# Notes on a minibinder for a DOMON-like domain

## The target surface

The surface covered here is mostly the face and edge of a β-sheet. Its middle is nonpolar, with a tryptophan at either side, while charged residues sit around the rim. A binder therefore has two jobs: to fill the greasy centre and to answer the charges at the border.

The target is a DOMON-like domain-containing protein from Burkholderiales, and the binder is a minibinder of 84 residues. Both the structures and the outcomes below are computed by a structure prediction model; no assay has measured binding.

Target sequence: MPLDVSVSVDWTPEGLHFVYAVSGNTGALRIPPAAGPGTADGLWQHTCLEAFVAAEGEEAYREFNFSPSSQWAAYRFASERRRDSTTATELPAPVVQRTVTPTRLTLDVHLPSTALPSPVMRWQLALCAVIEEHDGRLSYWALRHPCERPDFHHPAGRTLRLALPVN

Starting design: MPRKRLRVTLPEPFHGSDDEPEYFHVRASLDDGPFKFVSDDDKDVVIEVDEDDGTIRARARKDDADAREKALDLLLDILNSLLE

Backbone model:
Amino acid sequence: MPLDVSVSVDWTPEGLHFVYAVSGNTGALRIPPAAGPGTADGLWQHTCLEAFVAAEGEEAYREFNFSPSSQWAAYRFASERRRDSTTATELPAPVVQRTVTPTRLTLDVHLPSTALPSPVMRWQLALCAVIEEHDGRLSYWALRHPCERPDFHHPAGRTLRLALPVN
Amino acid sequence: MPRKRLRVTLPEPFHGSDDEPEYFHVRASLDDGPFKFVSDDDKDVVIEVDEDDGTIRARARKDDADAREKALDLLLDILNSLLE
Repeated sequence: MPLDVSVSVDWTPEGLHFVYAVSGNTGALRIPPAAGPGTADGLWQHTCLEAFVAAEGEEAYREFNFSPSSQWAAYRFASERRRDSTTATELPAPVVQRTVTPTRLTLDVHLPSTALPSPVMRWQLALCAVIEEHDGRLSYWALRHPCERPDFHHPAGRTLRLALPVN
Repeated sequence: MPRKRLRVTLPEPFHGSDDEPEYFHVRASLDDGPFKFVSDDDKDVVIEVDEDDGTIRARARKDDADAREKALDLLLDILNSLLE
């Protein structure tokens, strides 16, 4: 059974709600075990569901990594791959909930609006995933791959334009 | 619009396979509103609409990079116009 990766996105004034689903034989995947909520670096070295969010027209963006362990990471970038070190304040924590069955891995993620950049009209969004198979091979999934190599940070990958919720 | 729900599949074009005669597929759907698109048979690119579940699908041969980009561009143009 081939793998299928899908993402549902709802957005409201309160924030973004992602439901990532990896469908297929989950026994063939290496899924990080539950570790409880908390931040961690390097989550992308294993199965990791991701979102990159920018205010439309801006070079600055944020990267969010969500692990099946329920851990997460959130990073501010001033421009492509240049970390914004001018703010020491951590971004607000998302809520990450996992469900694993023999045929499906689901991450249900609530990302508060205070974790998002403040656009004039639209967010630009990239949806990505790193999937680790049982033998340690990594595969890279994204709605758009702008380069011949995986490059989730590339601004051309932020192809979805989400209008701010009105009222 | 208090809430919209977008659902998309994410392609993975970099897992090389010598025996992959496969097609590149991207599927997307929105919960709101019926719509209908006529399939544009450009021979290398297919856009399909499932009116029953509101799914849009773009399809091209996996080994044809130009067709994959065209299929994705068409799907994204449609999808982004509906997300406004």

In the starting model, the binder's first strand pairs with the target strand running from Asp4 to Thr12. Binder Leu10 sits in the nonpolar centre, among target Val5, Val7, Leu127 and Trp141. Binder Arg3 and Arg5 form salt bridges with target Asp10. A loop follows the strand, and the binder's helix lies across target Leu143, Arg144, Thr159 and Arg161.

## The pairing strand and the loop beyond it

Trial 1 combined Leu6Ile, in the strand, with His15Asn, in the loop. Leu6 packed against target Leu160, and His15 against target Ser139. The prediction put the variant level with the starting design, which was kept. Ile6 held its backbone pairing with target Val9 and touched that residue's side as well as Leu160, while Asn15 had no lasting contact. Swapping one nonpolar side chain for another of equal size probably changed little.

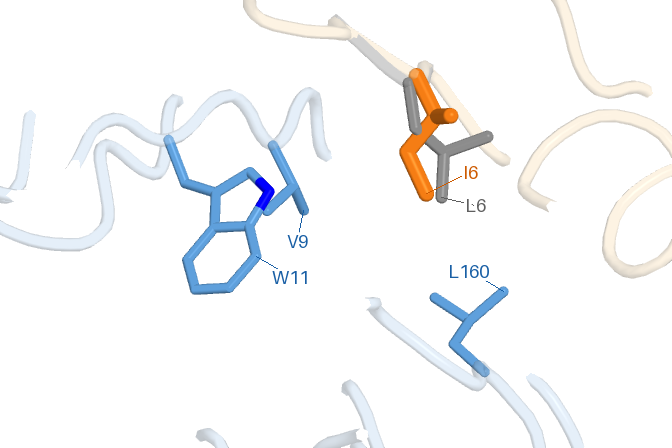
Close-up of Leu6Ile near target Val9, Trp11 and Leu160, with the old side chain in gray, the new one in orange and the target's residues in blue. Throughout, dashed lines are the polar contacts of just the one model drawn; the discussion ignores those that don't recur across predictions.

Trial 2 made two strand mutations, Arg5Ile and Leu10Phe. Arg5 had its salt bridge with target Asp10, and Leu10 filled the nonpolar centre. Predicted affinity was essentially unchanged, so the starting design stayed in place. Ile5 still touched Asp10 but could not pair with its charge. Phe10 kept most of Leu10's contacts, losing only the one with target Leu143, perhaps because it too is nonpolar.

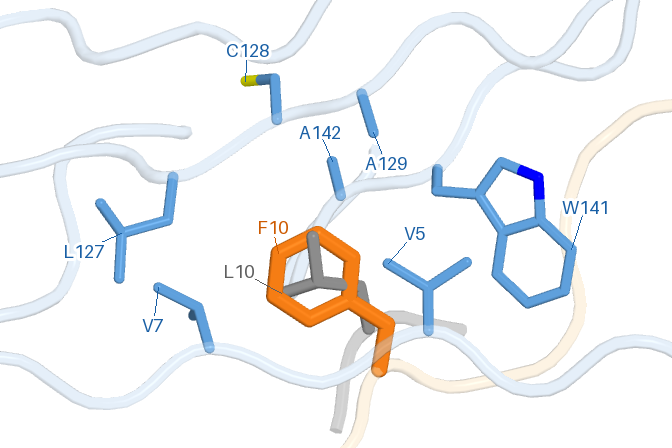
Close-up of Leu10Phe among target Val5, Val7, Leu127, Cys128, Ala129, Trp141 and Ala142.

Trial 3 paired Phe14Met, in the loop, with Leu79Gly, on the helix. Phe14 lay against target His145, Glu148, Arg149 and Pro150; Leu79 had no lasting contact with the target. This variant underperformed the best design so far in silico and was dropped. The model did not place it reliably, so its new contacts cannot be read. Losing the aromatic ring at 14 may have mattered, but Leu79Gly is an equally open suspect.

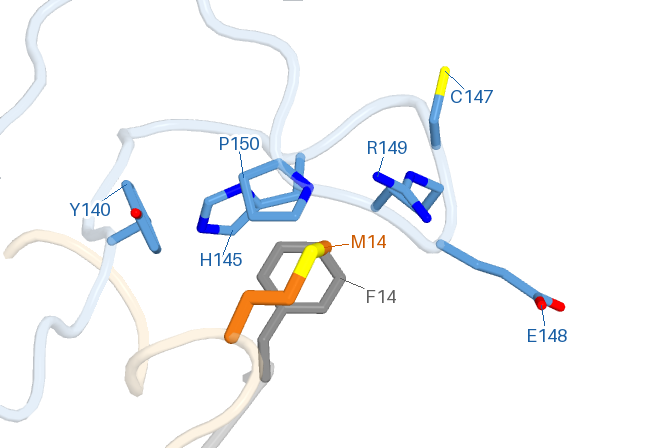
Close-up of Phe14Met near target Tyr140, His145, Cys147, Glu148, Arg149 and Pro150.

Trial 4 returned to the strand with Leu6Asn and Thr9Tyr. Leu6 packed on target Leu160, and Thr9 only grazed target Asp4, Val5, Ser6 and Leu143. The double mutant was less likely to bind, by the model, and the best design so far did not change. Again there was no trustworthy placement to inspect. Asn6 would set a polar group against nonpolar Leu160, a plausible cost, although the much larger Tyr9 could also be to blame.

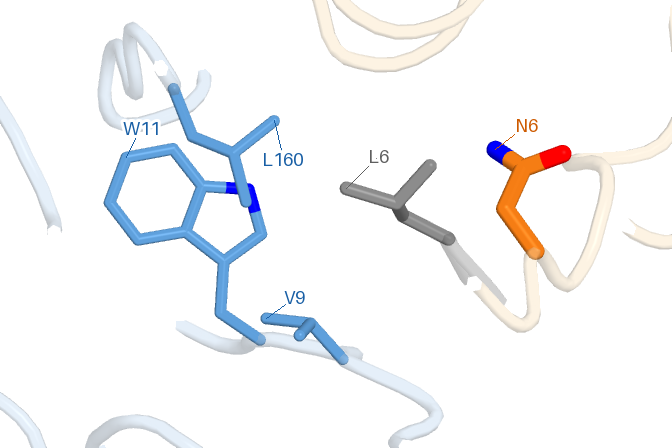
Close-up of Leu6Asn near target Val9, Trp11 and Leu160.

Trial 5 tested Arg5His together with Leu79Tyr. Arg5 held its salt bridge with target Asp10, and Leu79 still had no steady partner. The pair came out behind in the prediction and was set aside. The model gave no dependable view of either new side chain. Weaker charge pairing at 5 is not a sufficient explanation, since Ile5 removed that charge in trial 2 without an overall loss, so the cause stays unresolved.

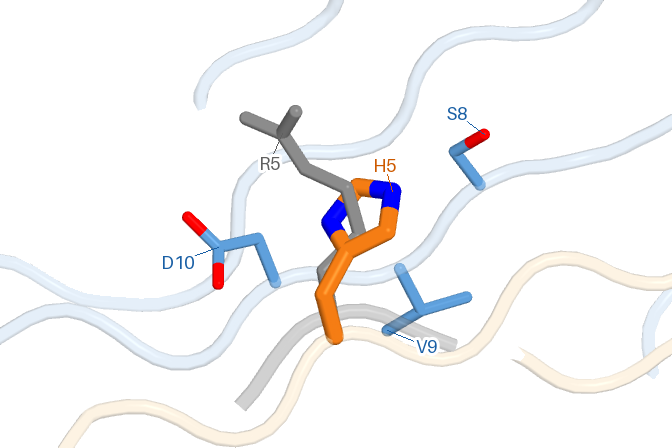
Close-up of Arg5His near target Ser8, Val9 and Asp10.

Trial 6 joined Val8Met, in the strand, to Leu83Trp, near the end of the helix. Val8 paired through its backbone with target Val7, and Leu83 packed on target Trp11. The result was expected to be a weaker binder, and the best design so far was retained. The variant's pose was too uncertain to show new contacts. Both replacements are bulkier than the originals, so crowding is a reasonable guess.

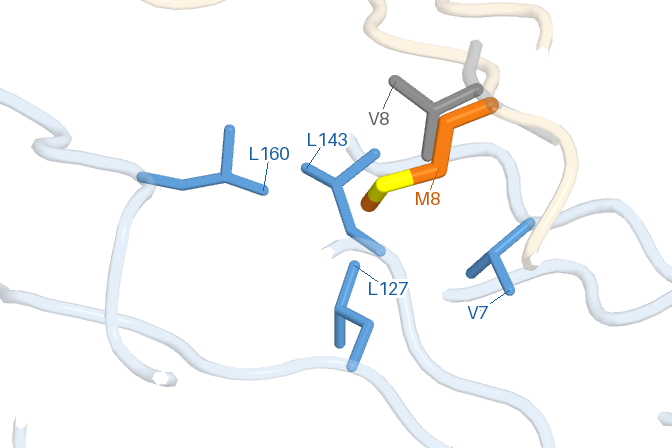
Close-up of Val8Met near target Val7, Leu127, Leu143 and Leu160.

Trial 7 changed Arg7Gln and Pro11Arg, both in the strand. Arg7 merely brushed target Val7 and Ser8. Pro11 packed on target Ala142 and Leu143, and its backbone hydrogen-bonded with Ala142 and His145. This variant outperformed the starting design in silico and became the best design so far. Gln7 now packed on target Ser6, and Arg11 kept both backbone bonds while giving up the nonpolar packing. An uncharged polar side chain may suit the serines near position 7, though the trial does not separate its two mutations.

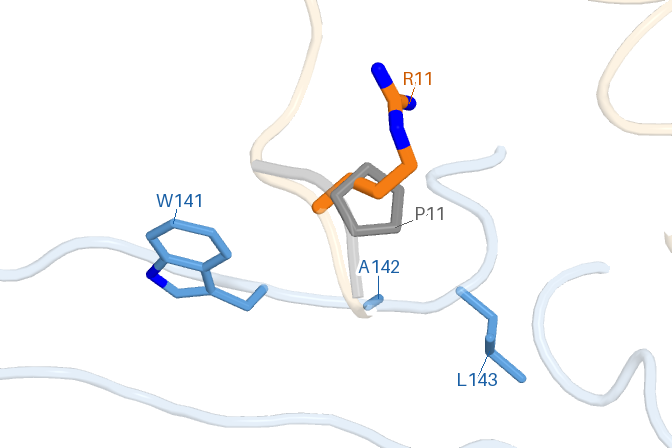
Close-up of Pro11Arg near target Trp141, Ala142 and Leu143.

## The helix end and the strand beside it

Trial 8 introduced Asn80Arg and Leu83Glu on the helix. Asn80's side chain hydrogen-bonded to the backbone of target Thr159 and Arg161, and Leu83 sat loosely by target Trp11, Leu160, Arg161 and Leu162. Predicted affinity was far lower, and the variant was rejected. Its placement was not reliable enough to describe contacts. Arg80 would bring a second positive charge close to target Arg161, which could repel it; Glu83 may also have contributed.

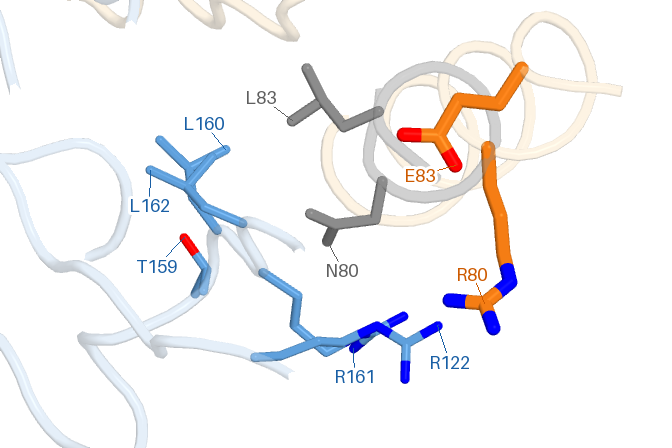
Close-up of Asn80Arg and Leu83Glu, laid onto the earlier design's pose, near target Arg122, Thr159, Leu160, Arg161 and Leu162.

Trial 9 brought back Leu6Ile, this time with Gln7Thr. Leu6 packed on target Leu160, and Gln7 on target Ser6. The new pair came out ahead in the prediction and was carried forward as the best design so far. Ile6 touched both Val9 and Leu160 of the target, and Thr7 hydrogen-bonded to target Ser8. That polar match is a likely help, but the gain belongs to the pair, as neither mutation was tried alone.

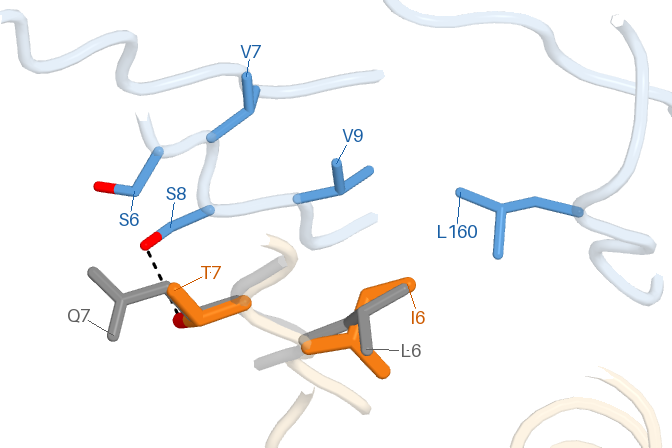
Close-up of Leu6Ile and Gln7Thr near target Ser6, Val7, Ser8, Val9 and Leu160.

Trial 10 placed Arg3Lys, just before the strand, alongside His15Asn. Arg3 made a salt bridge with target Asp10 and packed on Thr12; His15 only skimmed target Glu148. The model rated this variant less likely to bind, so the best design so far stood. Lys3 lost the salt bridge and hardly met Thr12, while Asn15 found no stable contact. Lysine carries the same charge but evidently did not hold the same partner, which may account for the drop.

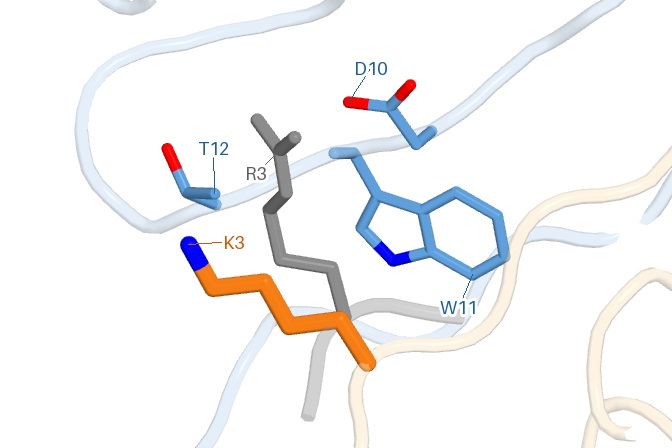
Close-up of Arg3Lys near target Asp10, Trp11 and Thr12.

Trial 11 made two helix mutations, Leu76Tyr and Asn80Thr. Leu76 packed on target Leu143 and Thr159, and Asn80 had its bonds to the backbone of Thr159 and Arg161. Computed binding was on a par with the best design so far, which was not replaced. Tyr76 kept the packing and added a side-chain hydrogen bond to the backbone of Leu143; Thr80 kept a hydrogen bond to Arg161. Tyrosine's mix of ring and polar group seems tolerated here, as does a small polar residue at 80.

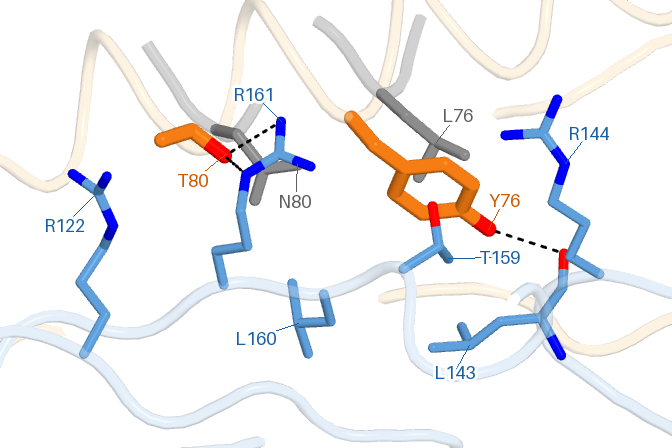
Close-up of Leu76Tyr and Asn80Thr near target Arg122, Leu143, Arg144, Thr159, Leu160 and Arg161.

Trial 12 tried Leu72Val with Leu83Gln, also on the helix. Leu72 packed on target Arg144, and Leu83 rested lightly near target Trp11, Arg161, Leu162 and Ala163. This one was expected to be a weaker binder and went no further. Val72 still packed on Arg144, and Gln83's side chain gained a hydrogen bond to the backbone of Arg161. That bond may not repay the loss of a nonpolar side chain near Trp11 and Leu162.

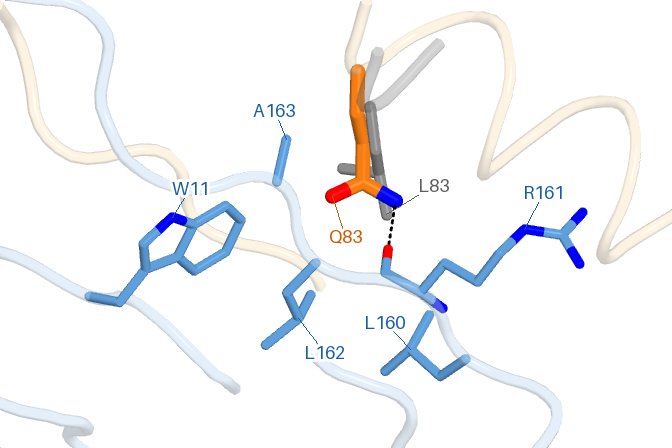
Close-up of Leu83Gln near target Trp11, Leu160, Arg161, Leu162 and Ala163.

Trial 13 changed Lys4Leu and Leu10Gln, at the start and middle of the binding segment. Lys4 packed on target Trp11, and Leu10 occupied the nonpolar centre. The variant fell far behind the best design so far in the prediction and was discarded. No new contacts could be read with confidence. The probable reason is Gln10, whose polar group would sit among target Val5, Val7, Leu127 and Trp141, though Lys4Leu was changed as well.

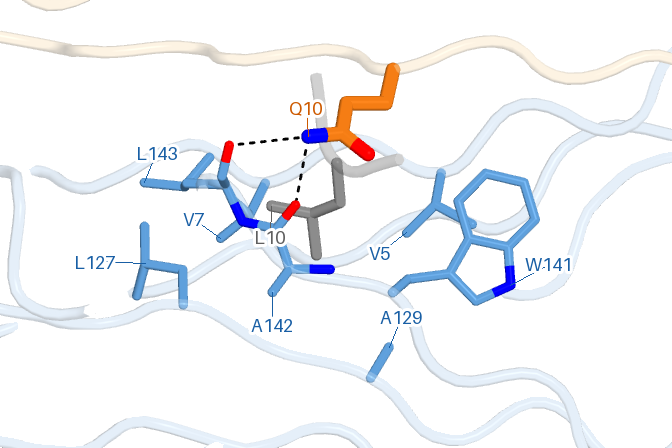
Close-up of Leu10Gln near target Val5, Val7, Leu127, Ala129, Trp141, Ala142 and Leu143.

## The loop after the strand

Trial 14 combined Glu12Arg, in the loop, with Ser81Glu, on the helix. Glu12 packed on target Ser139 and Trp141; Ser81 had no steady contact. The double mutant underperformed in silico, leaving the best design so far as it was. Arg12 touched the same two residues, and Glu81 still touched nothing. Elsewhere, binder Arg27 lost its salt bridge with target Asp4, which may explain part of the fall.

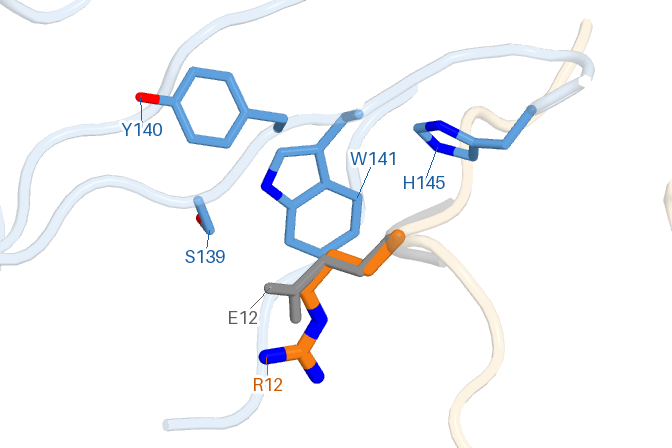
Close-up of Glu12Arg near target Ser139, Tyr140, Trp141 and His145.

Trial 15 put two aromatic residues into the loop, Glu12His and His15Tyr. Glu12 again packed on target Ser139 and Trp141, and His15 barely met target Glu148. Predicted affinity was much lower, and the variant was not kept. Yet His12 reached Tyr140 as well as Ser139 and Trp141, and Tyr15 packed on Trp141. The contacts do not explain the loss; more touching did not mean better predicted binding.

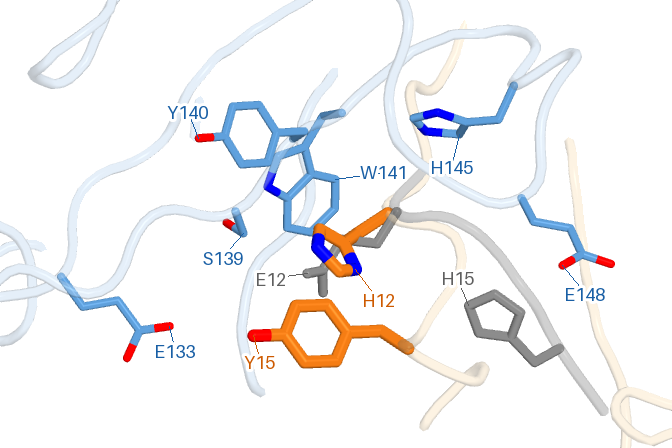
Close-up of Glu12His and His15Tyr near target Glu133, Ser139, Tyr140, Trp141, His145 and Glu148.

Trial 16 made Glu12Pro in the loop and Glu84Asp at the binder's last residue. Glu12 had its contacts with target Ser139 and Trp141, while Glu84 was only near target Arg122. By the model, this variant was more likely to bind, and it became the best design so far. Pro12 kept Trp141 but let go of Ser139, and Asp84 formed a salt bridge with Arg122. That pairing of opposite charges is a likely contributor, but the trial cannot divide the credit.

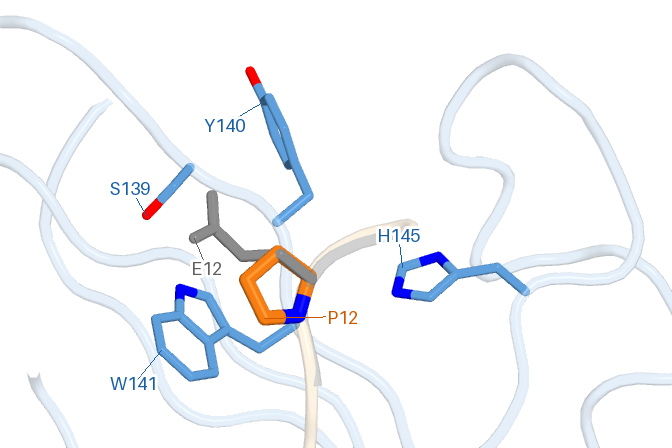
Close-up of Glu12Pro near target Ser139, Tyr140, Trp141 and His145.

The overall best is therefore the design from trial 16, carrying Leu6Ile, Arg7Thr, Pro11Arg, Glu12Pro and Glu84Asp. It is predicted to bind far better than the starting design.

Final design: MPRKRITVTLRPPFHGSDDEPEYFHVRASLDDGPFKFVSDDDKDVVIEVDEDDGTIRARARKDDADAREKALDLLLDILNSLLD

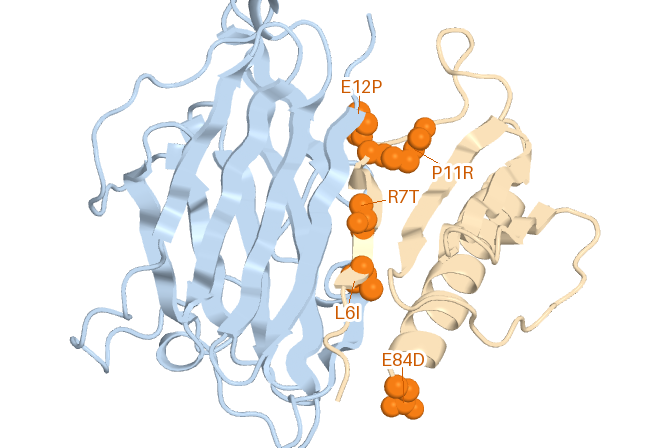
The whole final complex, with the target in pale blue, the binder in pale orange, and the side chains that differ from the start as orange spheres.

## What this target wants from a binder

The predictions favor a nonpolar centre. Position 10 should be Leu or perhaps Phe, and position 6 Ile or Leu; polar replacements at both came in losing pairs. Position 7, facing the target's serines, appears to suit a small, uncharged polar residue such as Thr.

At the rim, charges should oppose the target's. Arg3 is the favored partner for Asp10, and Lys looked like a poor substitute. Arg5 also pairs with Asp10, but Ile5 was tolerated alongside Phe10, so its charge may be less critical. Asp84 can answer Arg122, and binder Glu69 and Asp73 hold salt bridges with Arg144 throughout the design's progress, though neither was tested by mutation.

On the helix, position 76 accepts Leu or Tyr, and position 80 favors a modest polar residue, Asn or Thr, over a positive charge beside Arg161. Leu83 is best left alone: Trp, Glu and Gln all appeared in weaker variants, always with a second mutation. Leu79 deserves similar caution, although no contact explains why.

In the loop, Pro12 is favored over Glu, Arg and His, with the doubt that it arrived together with Asp84. Above all, avoid polar groups in the nonpolar centre and like charges at the rim, and do not judge a mutation by its number of contacts alone.